Scientist: The target is a DUF1653 domain-containing protein from Arcobacteraceae, and the chain shown may be just one domain of it: MKEKNLKLYHEYTHYKNLMTYIPINYCKIQKDDIWIDAVIYEADDKSLYVRSTQEFIEKFNLKK
The starting binder is an antibody Fv, with a heavy chain (HC) and a light chain (LC): VH: EVQLVESGGGLVQPGGSLRLSCAASGFTVSDYLIHWVRKAPGKGLEWVARILLEGGSIRYADSVKGRFTISADTSKNTAYLQMNSLRAEDTAVYYCSRGGKYYPGIFAYWGQGTLVTVSS VL: DIQMTQSPSSLSASVGDRVTITCRASQDIDFYLAWYQEKPGKAPKLLIYSADSLESGVPSRFSGSRSGTDFTLTISSLQPEDFATYYCQQYLGFLPTFGQGTKVEIK

In silico complex, binder last:
Amino acid sequence: MKEKNLKLYHEYTHYKNLMTYIPINYCKIQKDDIWIDAVIYEADDKSLYVRSTQEFIEKFNLKK
Amino acid sequence: EVQLVESGGGLVQPGGSLRLSCAASGFTVSDYLIHWVRKAPGKGLEWVARILLEGGSIRYADSVKGRFTISADTSKNTAYLQMNSLRAEDTAVYYCSRGGKYYPGIFAYWGQGTLVTVSS
Amino acid sequence: DIQMTQSPSSLSASVGDRVTITCRASQDIDFYLAWYQEKPGKAPKLLIYSADSLESGVPSRFSGSRSGTDFTLTISSLQPEDFATYYCQQYLGFLPTFGQGTKVEIK
């Protein structure tokens, strides 16, 4: 059920700073020869960031 | 079968307005990213706007921001592009497109296009 | 903004020729690149996504490849129906952008 909870191009709110972010693309990041599922997301100022998918789901809430 | 049909194009003077429609069938318009893309005479493709109705983003190209408004009506399964303060450089064939299921940022399905001519 | 530069702007080739079109991104876009075919009077059609993945229903003579920020669309044996303009498009960033297009004409 993990992947079904992340909705690309939907607006999310960060749990702490309450700013809006939009996940745009799935990707993978490599740590110690292990590939981890990750997401590329966009901030209001058009900057792109990457986090693991799990961390994004934990710290961002789908904006109603 | 997924289909998109644009309408509402025509001849308009600079400063005028037009509303384009994109009638969708074979899918529910609120479930997918809907784009407008245009092709001016002698020019390439240019992305114009996108909408995702259900909790999603609306975005515009800088060239149309403040003048164009994208919207959708789920009861008619139709997306719209309201174009105000039209300029000669807005002359183009306007396409609507649906994003891919797994890759919403690509243009997976396209309509036939509708011509907008802005001329005195 | 991420700019996409296509080359050549146009080319002429014969049926059966191998045709190569290139597209360069102004920054690293990983594999977030698509290719489209546009014929006169018709809507564009998606050919390739993820740089090298062939869209369903597209003939196997079309292929895509990536080397760094350089992307290539190849038609292994040009057919009469391949006379068209081809566009690359990046989808990494906030704003999708297209290359300026490559017109393929049959001699």
């Amino acid at each position: 059920m993990k992947e079904k909870n992340l909705k690309l191009y939907h607006e999310y709110t960060h749990y702490k700073n309450l700013m809006t972010y939009i996940p745009i693309n799935y990707c993978k990041i490599q740590k110690d020869d292990i590939w981890i599922d990750a997401v590329i997301y966009e901030a209001d100022d058009k900057s792109l960031y990457v986090r693991s998918t799990q961390e994004f789901i934990e710290k961002f809430n789908l904006k109603k | 079968e997924v289909q998109l049909v644009e309408s509402g194009g025509g001849l308009v003077q600079p400063g005028g307005s037009l509303r384009l429609s994109c009638a969708a069938s074979g899918f529910t318009v609120s479930d997918y990213l809907i784009h407008w893309v245009r092709k001016a005479p002698g020019k390439g493709l240019e992305w114009v706007a996108r909408i995702l109705l259900e909790g999603g983003s609306i975005r515009y190209a800088d060239s149309v921001k403040g003048r164009f408004t994208i919207s959708a009506d789920t009861s008619k399964n139709t997306a719209y592009l309201q174009m105000n303060s039209l300029r000669a450089e807005d002359t183009a064939v306007y396409y609507c497109s649906r994003g891919g299921k797994y890759y919403p940022g690509i243009f997976a399905y396209w309509g036939q296009g509708t011509l907008v001519t802005v001329s005195s | 903004d991420i700019q996409m530069t296509q080359s050549p702007s146009s080319l002429s080739a014969s049926v059966g020729d191998r045709v190569t079109i290139t597209c360069r991104a102004s920054q690293d876009i990983d594999f977030y690149l698509a290719w489209y075919q546009e014929k006169p009077g018709k809507a564009p059609k998606l050919l390739i996504y993820s740089a090298d993945s062939l869209e369903s229903g597209v003939p196997s003579r079309f292929s895509g490849s990536r080397s760094g920020t350089d992307f290539t669309l190849t038609i292994s044996s040009l057919q009469p129906e391949d006379f068209a303009t081809y566009y690359c498009q990046q989808y990494l960033g906030f704003l999708p952008t297209f290359g300026q297009g490559t017109k393929v004409e049959i001699k």
Where does the binder sit?

Colleague: On a strand surface and a neighboring loop. The target's strands offer Ile22, Ile24, Asn25, Tyr26, Cys27, Ile40, Glu42, Lys46 and Leu48; its loop offers Leu8, Tyr9, His10 and Glu11. HC mostly covers the loop, with Leu33, Arg50, Leu52 and Pro104 against target Tyr9. LC covers the strands, with Tyr32 near Asn25 and Ile40, and Phe94 near Glu42 and Lys46. Residue numbers run sequentially along each chain. The structures and the binding effects are all computed estimates, and no experiment has tested them.

Scientist: The first mutant is LC Tyr32→Phe + LC Tyr91→Phe. In the parent, the Tyr32 side chain lies against target Asn25 and Ile40 and hydrogen-bonds to the backbone of Tyr26. Tyr91 uses its own backbone to hydrogen-bond with Asn25. What happens without the two hydroxyls?

Colleague: Predicted binding is improved, so both edits join the parent. Phe32 keeps its contacts with Asn25 and Ile40 but gives up the hydrogen bond to Tyr26. Phe91 keeps its backbone bond to Asn25. Perhaps a less polar side chain suits this surface better, but the pair doesn't show which edit matters.

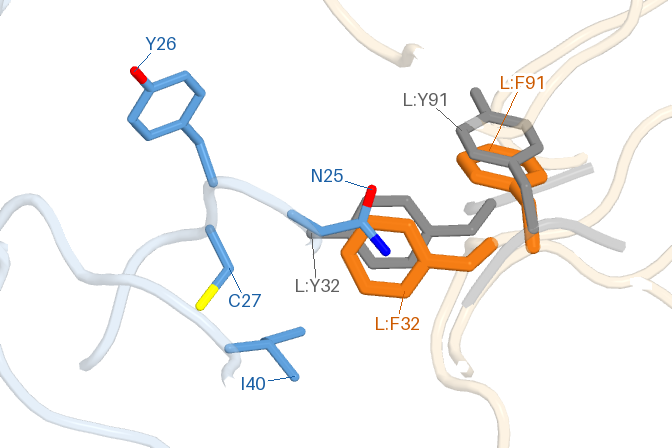
Close-up of LC Tyr32→Phe + LC Tyr91→Phe, with old side chains gray, new ones orange, and target residues Asn25, Tyr26, Cys27 and Ile40 blue. Each close-up shows one of several predicted models, with close polar atoms joined by dashes; the text counts only contacts that most of the models share.

Scientist: Next is HC Leu52→Ile. Leu52 rests on target Tyr9 and His10. Does moving the branch of a side chain this similar matter?

Colleague: It is computed to be favorable, and Ile52 enters the parent. The new side chain touches the same two residues, Tyr9 and His10, so the contacts don't explain the gain. They show only that isoleucine, equally greasy, still fits here.

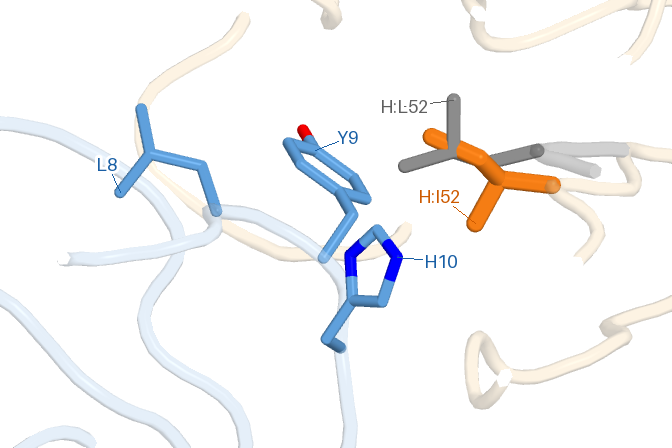
Close-up of HC Leu52→Ile beside target residues Leu8, Tyr9 and His10.

Scientist: Now LC Phe91→Ser, at a position already edited once. Phe91's listed contact is a backbone hydrogen bond to target Asn25, which any residue might make. Is the ring needed?

Colleague: It seems so: predicted binding is reduced, and the parent keeps Phe91. Ser91 still makes the backbone bond, and neighboring LC Leu92 even gains contact with target Ile40. The loss probably comes from swapping a large aromatic side chain for a small polar one.

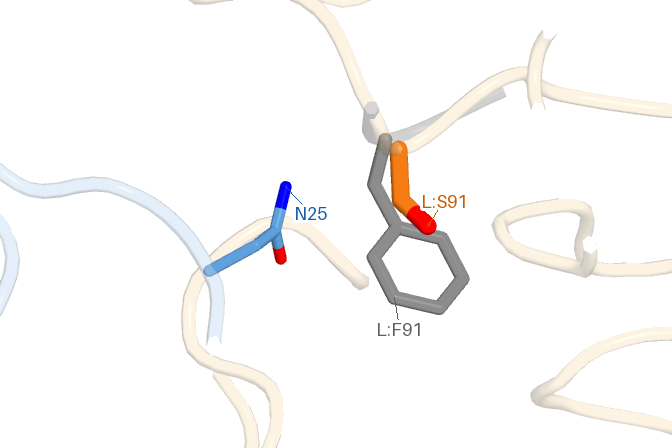
Close-up of LC Phe91→Ser beside target residue Asn25.

Scientist: The next mutant is HC Leu33→Ile + HC Gly55→Glu. Leu33 lies against target Tyr9, while Gly55 pairs backbone to backbone with target Glu11. What do the predictions say?

Colleague: The pair is expected to hurt, and by a large margin, so the parent stands. The model no longer places the binder reliably, leaving no new contacts to read. One possible reason is that Glu55 brings a negative charge near target Glu11, but the isoleucine could also contribute.

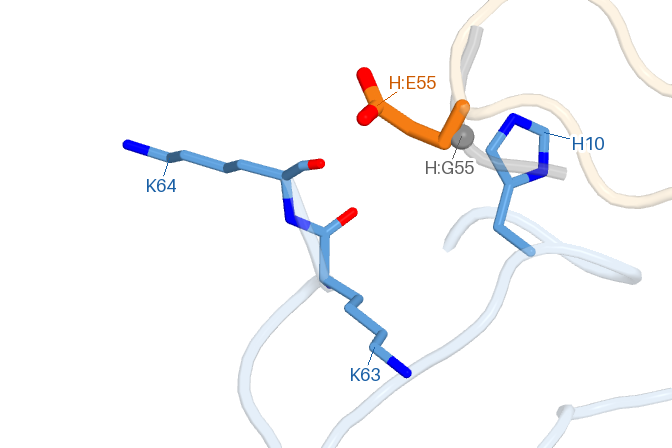
Close-up of HC Gly55→Glu, from the mutant that also carries HC Leu33→Ile, beside target residues His10, Lys63 and Lys64.

Scientist: HC Arg50→Lys keeps the positive charge. Arg50 lies against target Tyr9. How does lysine compare?

Colleague: Predicted binding is improved, and Lys50 goes into the parent. Lysine only grazes Tyr9 in this model, while HC Arg59 now lies along target Lys46. Neither change clearly accounts for the gain. Keeping the charge is evidently compatible with it.

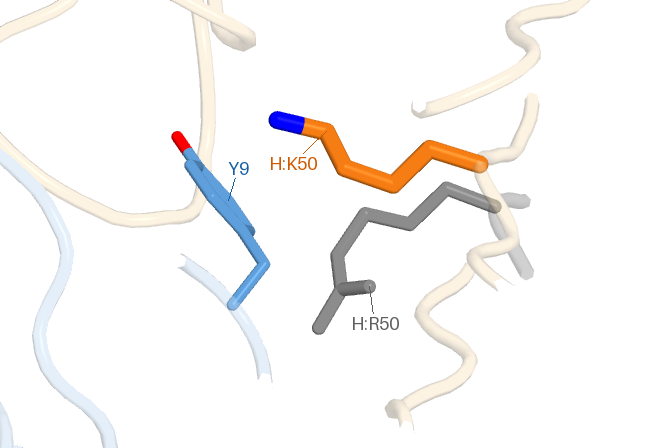
Close-up of HC Arg50→Lys beside target residue Tyr9.

Scientist: Then HC Ser57→Tyr + HC Tyr102→Trp. Ser57 pairs with target Tyr9 through its backbone, and its side chain also hydrogen-bonds to the Tyr9 backbone. Tyr102 lightly touches target Leu8 and Tyr26. Do bigger aromatics help?

Colleague: This mutant is computed to be unfavorable, and the parent is unchanged. Tyr57 lies on Tyr9 and Ile22, but both Ser57 hydrogen bonds are gone. Trp102 touches what Tyr102 did. Elsewhere, HC Glu54 gains a salt bridge with target Lys7, while LC Phe94 leaves Tyr9, Ile22 and Ile24 for Lys46. The bulk of Tyr57 may disturb its surroundings, though the two edits can't be separated.

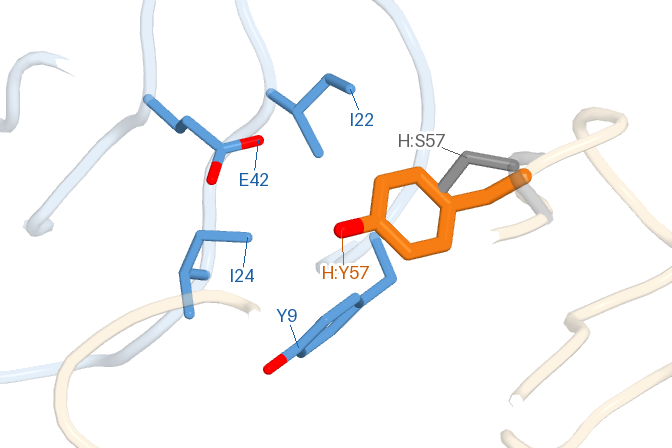
Close-up of HC Ser57→Tyr, from the mutant that also carries HC Tyr102→Trp, beside target residues Tyr9, Ile22, Ile24 and Glu42.

Scientist: On the light chain, LC Phe32→Arg + LC Gly93→Asn. Phe32 sits against target Asn25 and Ile40; Gly93 just brushes Tyr9, Ile24 and Leu48. Can a charge work at position 32?

Colleague: Not in this combination: predicted binding is greatly reduced, and the parent keeps Phe32 and Gly93. No dependable placement emerges, so there are no new contacts to interpret. A charged arginine is probably a poor match for greasy Ile40, but Asn93 may share the blame.

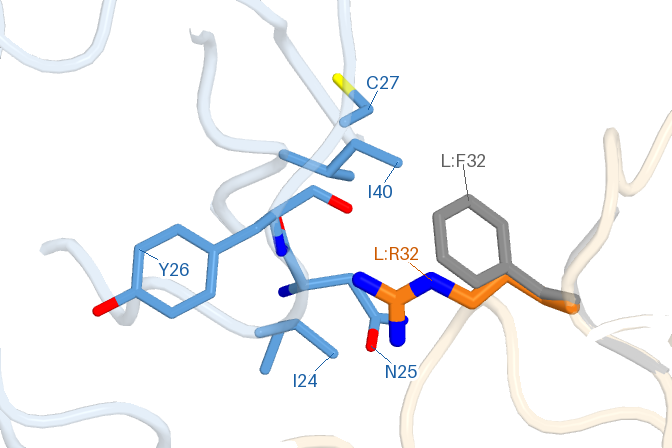
Close-up of LC Phe32→Arg, from the mutant that also carries LC Gly93→Asn, laid onto the earlier design's pose beside target residues Ile24, Asn25, Tyr26, Cys27 and Ile40.

Scientist: Next, HC Leu53→Ile + HC Arg59→Asn. Leu53 lightly touches target His10. Arg59 forms a salt bridge with target Glu42 and lies along Lys46, despite the like charge there. What follows?

Colleague: The mutant is expected to hurt badly, so neither edit is kept. Ile53 and Asn59 hold no steady contact with the target, and the backbone pairing between HC Ser57 and Tyr9 disappears. HC Tyr102 does settle onto target Tyr26. Neutral asparagine can't replace arginine's salt bridge with Glu42, which may be part of the loss.

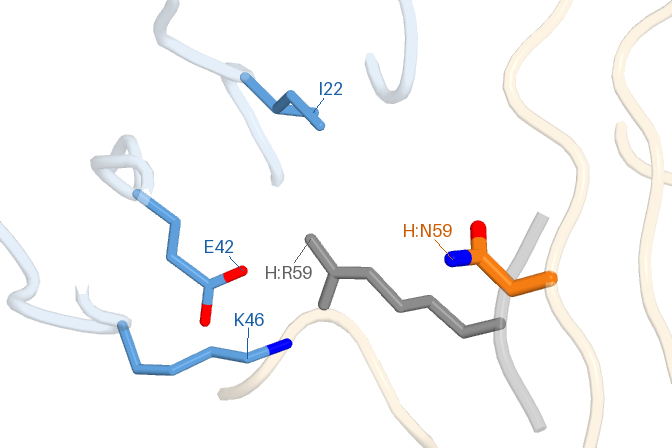
Close-up of HC Arg59→Asn, from the mutant that also carries HC Leu53→Ile, beside target residues Ile22, Glu42 and Lys46.

Scientist: LC Leu92→Ile + LC Phe94→Met trades one greasy side chain for another at each position. Leu92 hydrogen-bonds to target Asn25 through its backbone and lies on Leu48. Phe94 covers Tyr9, Ile22, Ile24 and Glu42. Does shape matter here?

Colleague: Predicted binding is improved, and the parent takes both edits. Ile92 keeps its earlier contacts and adds Ile40; Met94 covers the same four residues as Phe94. HC Tyr102 now rests on Tyr26, while HC Arg59 no longer lies along Lys46. The extra greasy contact with Ile40 may help, but the edits aren't tested apart.

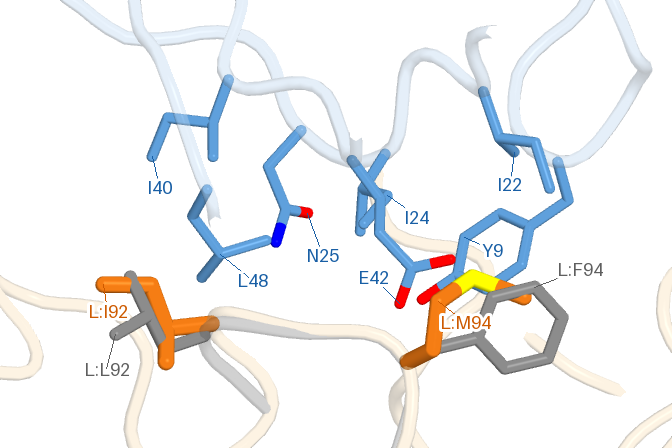
Close-up of LC Leu92→Ile + LC Phe94→Met beside target residues Tyr9, Ile22, Ile24, Asn25, Ile40, Glu42 and Leu48.

Scientist: Back to the heavy chain, with HC Ile52→Ser + HC Gly56→His. Ile52 lies on target Tyr9 and His10, and Gly56 only skims the same two. Could polar groups do better on this loop?

Colleague: They are computed to be strongly unfavorable together, and the parent stays put. The Ser52 side chain hydrogen-bonds to the Tyr9 backbone and still touches Tyr9, but contact with His10 is lost. His56 just reaches Glu11. HC Lys50 gains a hydrogen bond to Tyr9 and HC Glu54 leans on His10, yet Ser57 loses its backbone pairing with Tyr9. Serine's smaller greasy surface may be one cause, with His56 a possible second.

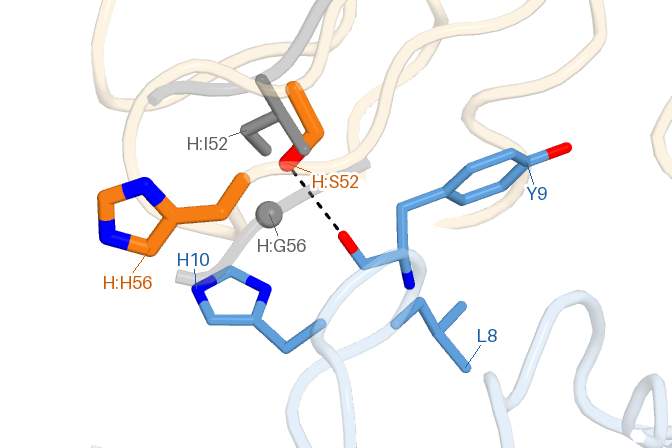
Close-up of HC Ile52→Ser + HC Gly56→His beside target residues Leu8, Tyr9 and His10.

Scientist: A gentler pair in the same loop is HC Leu53→Val + HC Gly56→Ala. Leu53 now makes a backbone hydrogen bond to target His10, and Gly56 still skims Tyr9 and His10. Are such small changes tolerated?

Colleague: Predicted binding is reduced, and both edits are dropped. Neither new residue holds a steady contact. HC Gly55 loses its backbone pairing with Glu11, and Ser57 loses both its hydrogen bonds to Tyr9. The drop fits that loss of polar contacts, though which edit triggers it is unclear.

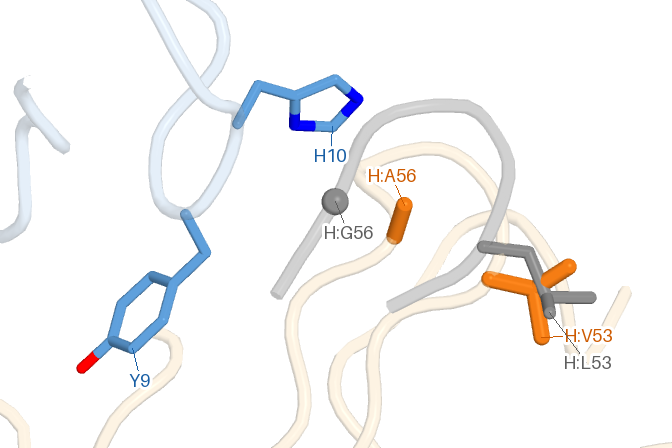
Close-up of HC Leu53→Val + HC Gly56→Ala beside target residues Tyr9 and His10.

Scientist: LC Asp30→Glu + LC Ile92→Leu lengthens one acid and returns position 92 to leucine. Asp30 barely reaches target Cys27. Ile92 bonds through its backbone to Asn25 and lies on Ile40 and Leu48. What changes?

Colleague: Very little: predicted binding is essentially unchanged, and the parent keeps Asp30 and Ile92. Glu30 has no steady contact. Leu92 retains Asn25 and Leu48 but not Ile40. The similar size and greasiness of leucine and isoleucine may explain why the swap matters so little here.

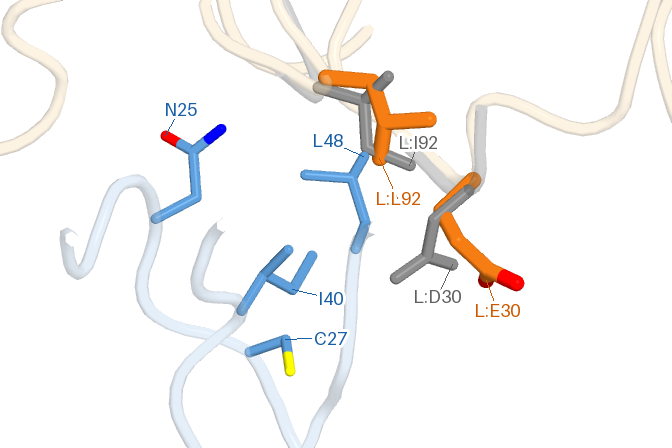
Close-up of LC Asp30→Glu + LC Ile92→Leu beside target residues Asn25, Cys27, Ile40 and Leu48.

Scientist: HC Glu54→Tyr + LC Phe91→Ser brings back an earlier light-chain edit. Glu54 hydrogen-bonds to target His10 through its backbone, and Phe91 does the same with Asn25. How does the pair fare?

Colleague: It is expected to hurt severely, so the parent holds. Tyr54 merely skims His10, without the backbone bond, while Ser91 keeps its bond to Asn25. Losing the aromatic ring at 91 is again a likely contributor, since that edit alone was unfavorable in an earlier parent. Tyr54's share remains uncertain.

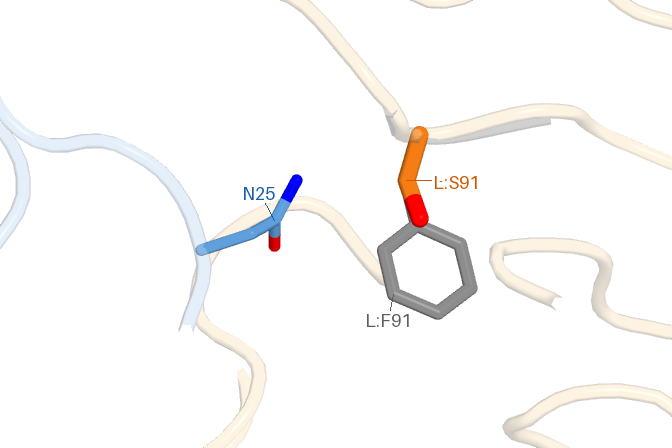
Close-up of LC Phe91→Ser, from the mutant that also carries HC Glu54→Tyr, beside target residue Asn25.

Scientist: HC Leu33→Ser tests position 33 by itself. Leu33 lies against target Tyr9. Is a small polar residue enough?

Colleague: No, predicted binding falls steeply, and Leu33 stays in the parent. The model finds no trustworthy placement, so no replacement contact can be described. Serine offers Tyr9 much less greasy surface, which is the likely reason.

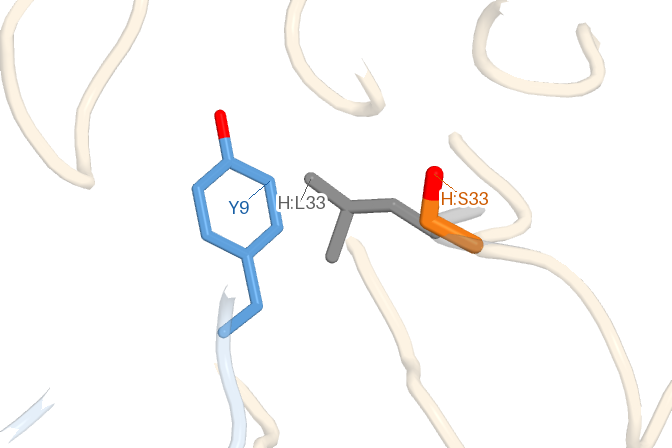
Close-up of HC Leu33→Ser beside target residue Tyr9.

Scientist: HC Gly105→Leu adds a greasy side chain where Gly105 only brushes target Tyr9. Is there something to gain?

Colleague: The edit is computed to be highly unfavorable, and the parent retains glycine. Again the binder has no reliable placement. Leucine's added bulk may not fit at this spot, although the contacts can't confirm that.

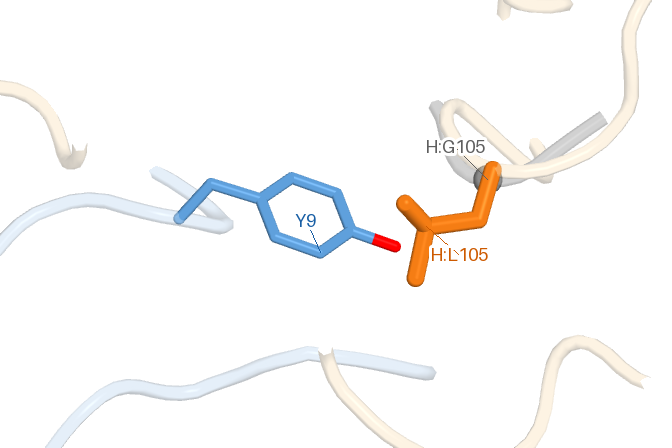
Close-up of HC Gly105→Leu beside target residue Tyr9.

Scientist: And HC Arg59→Tyr? Arg59 has its salt bridge with target Glu42 and sits near like-charged Lys46. Can an aromatic take over?

Colleague: Not fully: predicted binding is reduced, and Arg59 remains. Tyr59 only grazes Lys46. LC Met94 gains a backbone hydrogen bond to Glu42, but HC Gly55 loses its pairing with Glu11. Uncharged tyrosine can't form the salt bridge, a plausible reason for the drop.

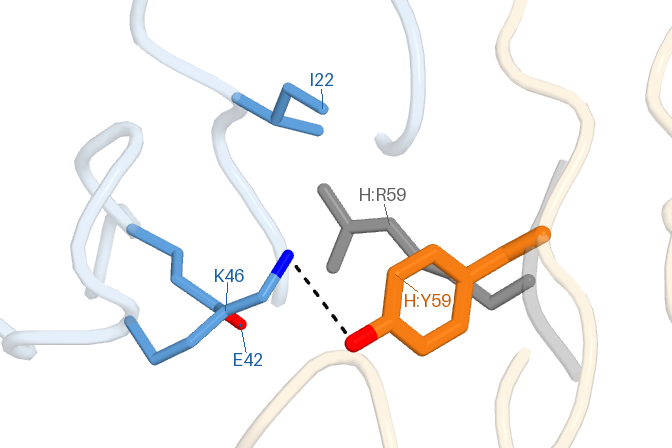
Close-up of HC Arg59→Tyr beside target residues Ile22, Glu42 and Lys46.

Scientist: Which design is best overall, then?

Colleague: The parent formed by LC Leu92→Ile + LC Phe94→Met. It also carries HC Arg50→Lys, HC Leu52→Ile, LC Tyr32→Phe and LC Tyr91→Phe, and its predicted binding is far better than the start's. Its sequence is: VH: EVQLVESGGGLVQPGGSLRLSCAASGFTVSDYLIHWVRKAPGKGLEWVAKIILEGGSIRYADSVKGRFTISADTSKNTAYLQMNSLRAEDTAVYYCSRGGKYYPGIFAYWGQGTLVTVSS VL: DIQMTQSPSSLSASVGDRVTITCRASQDIDFFLAWYQEKPGKAPKLLIYSADSLESGVPSRFSGSRSGTDFTLTISSLQPEDFATYYCQQFIGMLPTFGQGTKVEIK

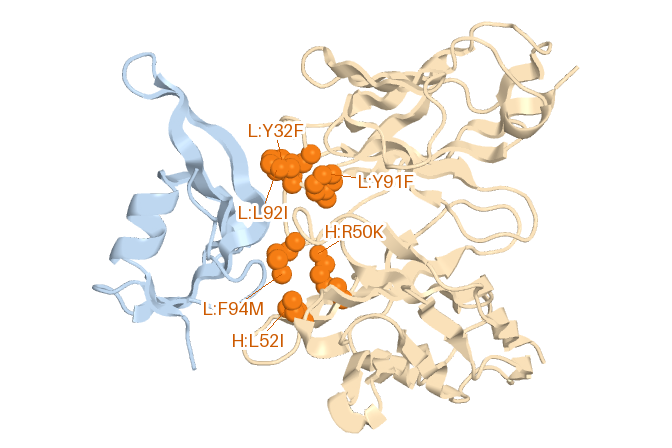
The whole final complex, with the target pale blue, the binder pale orange, and the side chains that differ from the start as orange spheres.

Scientist: What does this target want from a binder?

Colleague: The predictions favor a greasy heavy-chain patch over target Tyr9 and His10. HC Leu33 should stay greasy, since serine alone is very costly, and isoleucine is tested only beside Glu55. Isoleucine is preferred to leucine at HC 52, and lysine to arginine at HC 50. HC 59 wants arginine, facing Glu42: tyrosine alone hurts, and asparagine fails in a pair.

HC 53 to 57 meets the loop largely through backbone hydrogen bonds. Every mutant with an edit there does worse, but all are pairs, so caution is wiser than a rule for each residue. HC Gly105 should stay small; leucine alone is strongly disfavored.

On the light chain, the predictions favor phenylalanine at 32 and 91, facing the strands. Serine at 91 hurts even alone; arginine at 32 fails alongside Asn93. Position 92 suits isoleucine or leucine, and methionine at 94 works with Ile92, though its own effect isn't isolated. Above all, avoid putting polar or charged side chains in the greasy contacts, giving up the charge facing Glu42, or adding bulk at HC Gly105.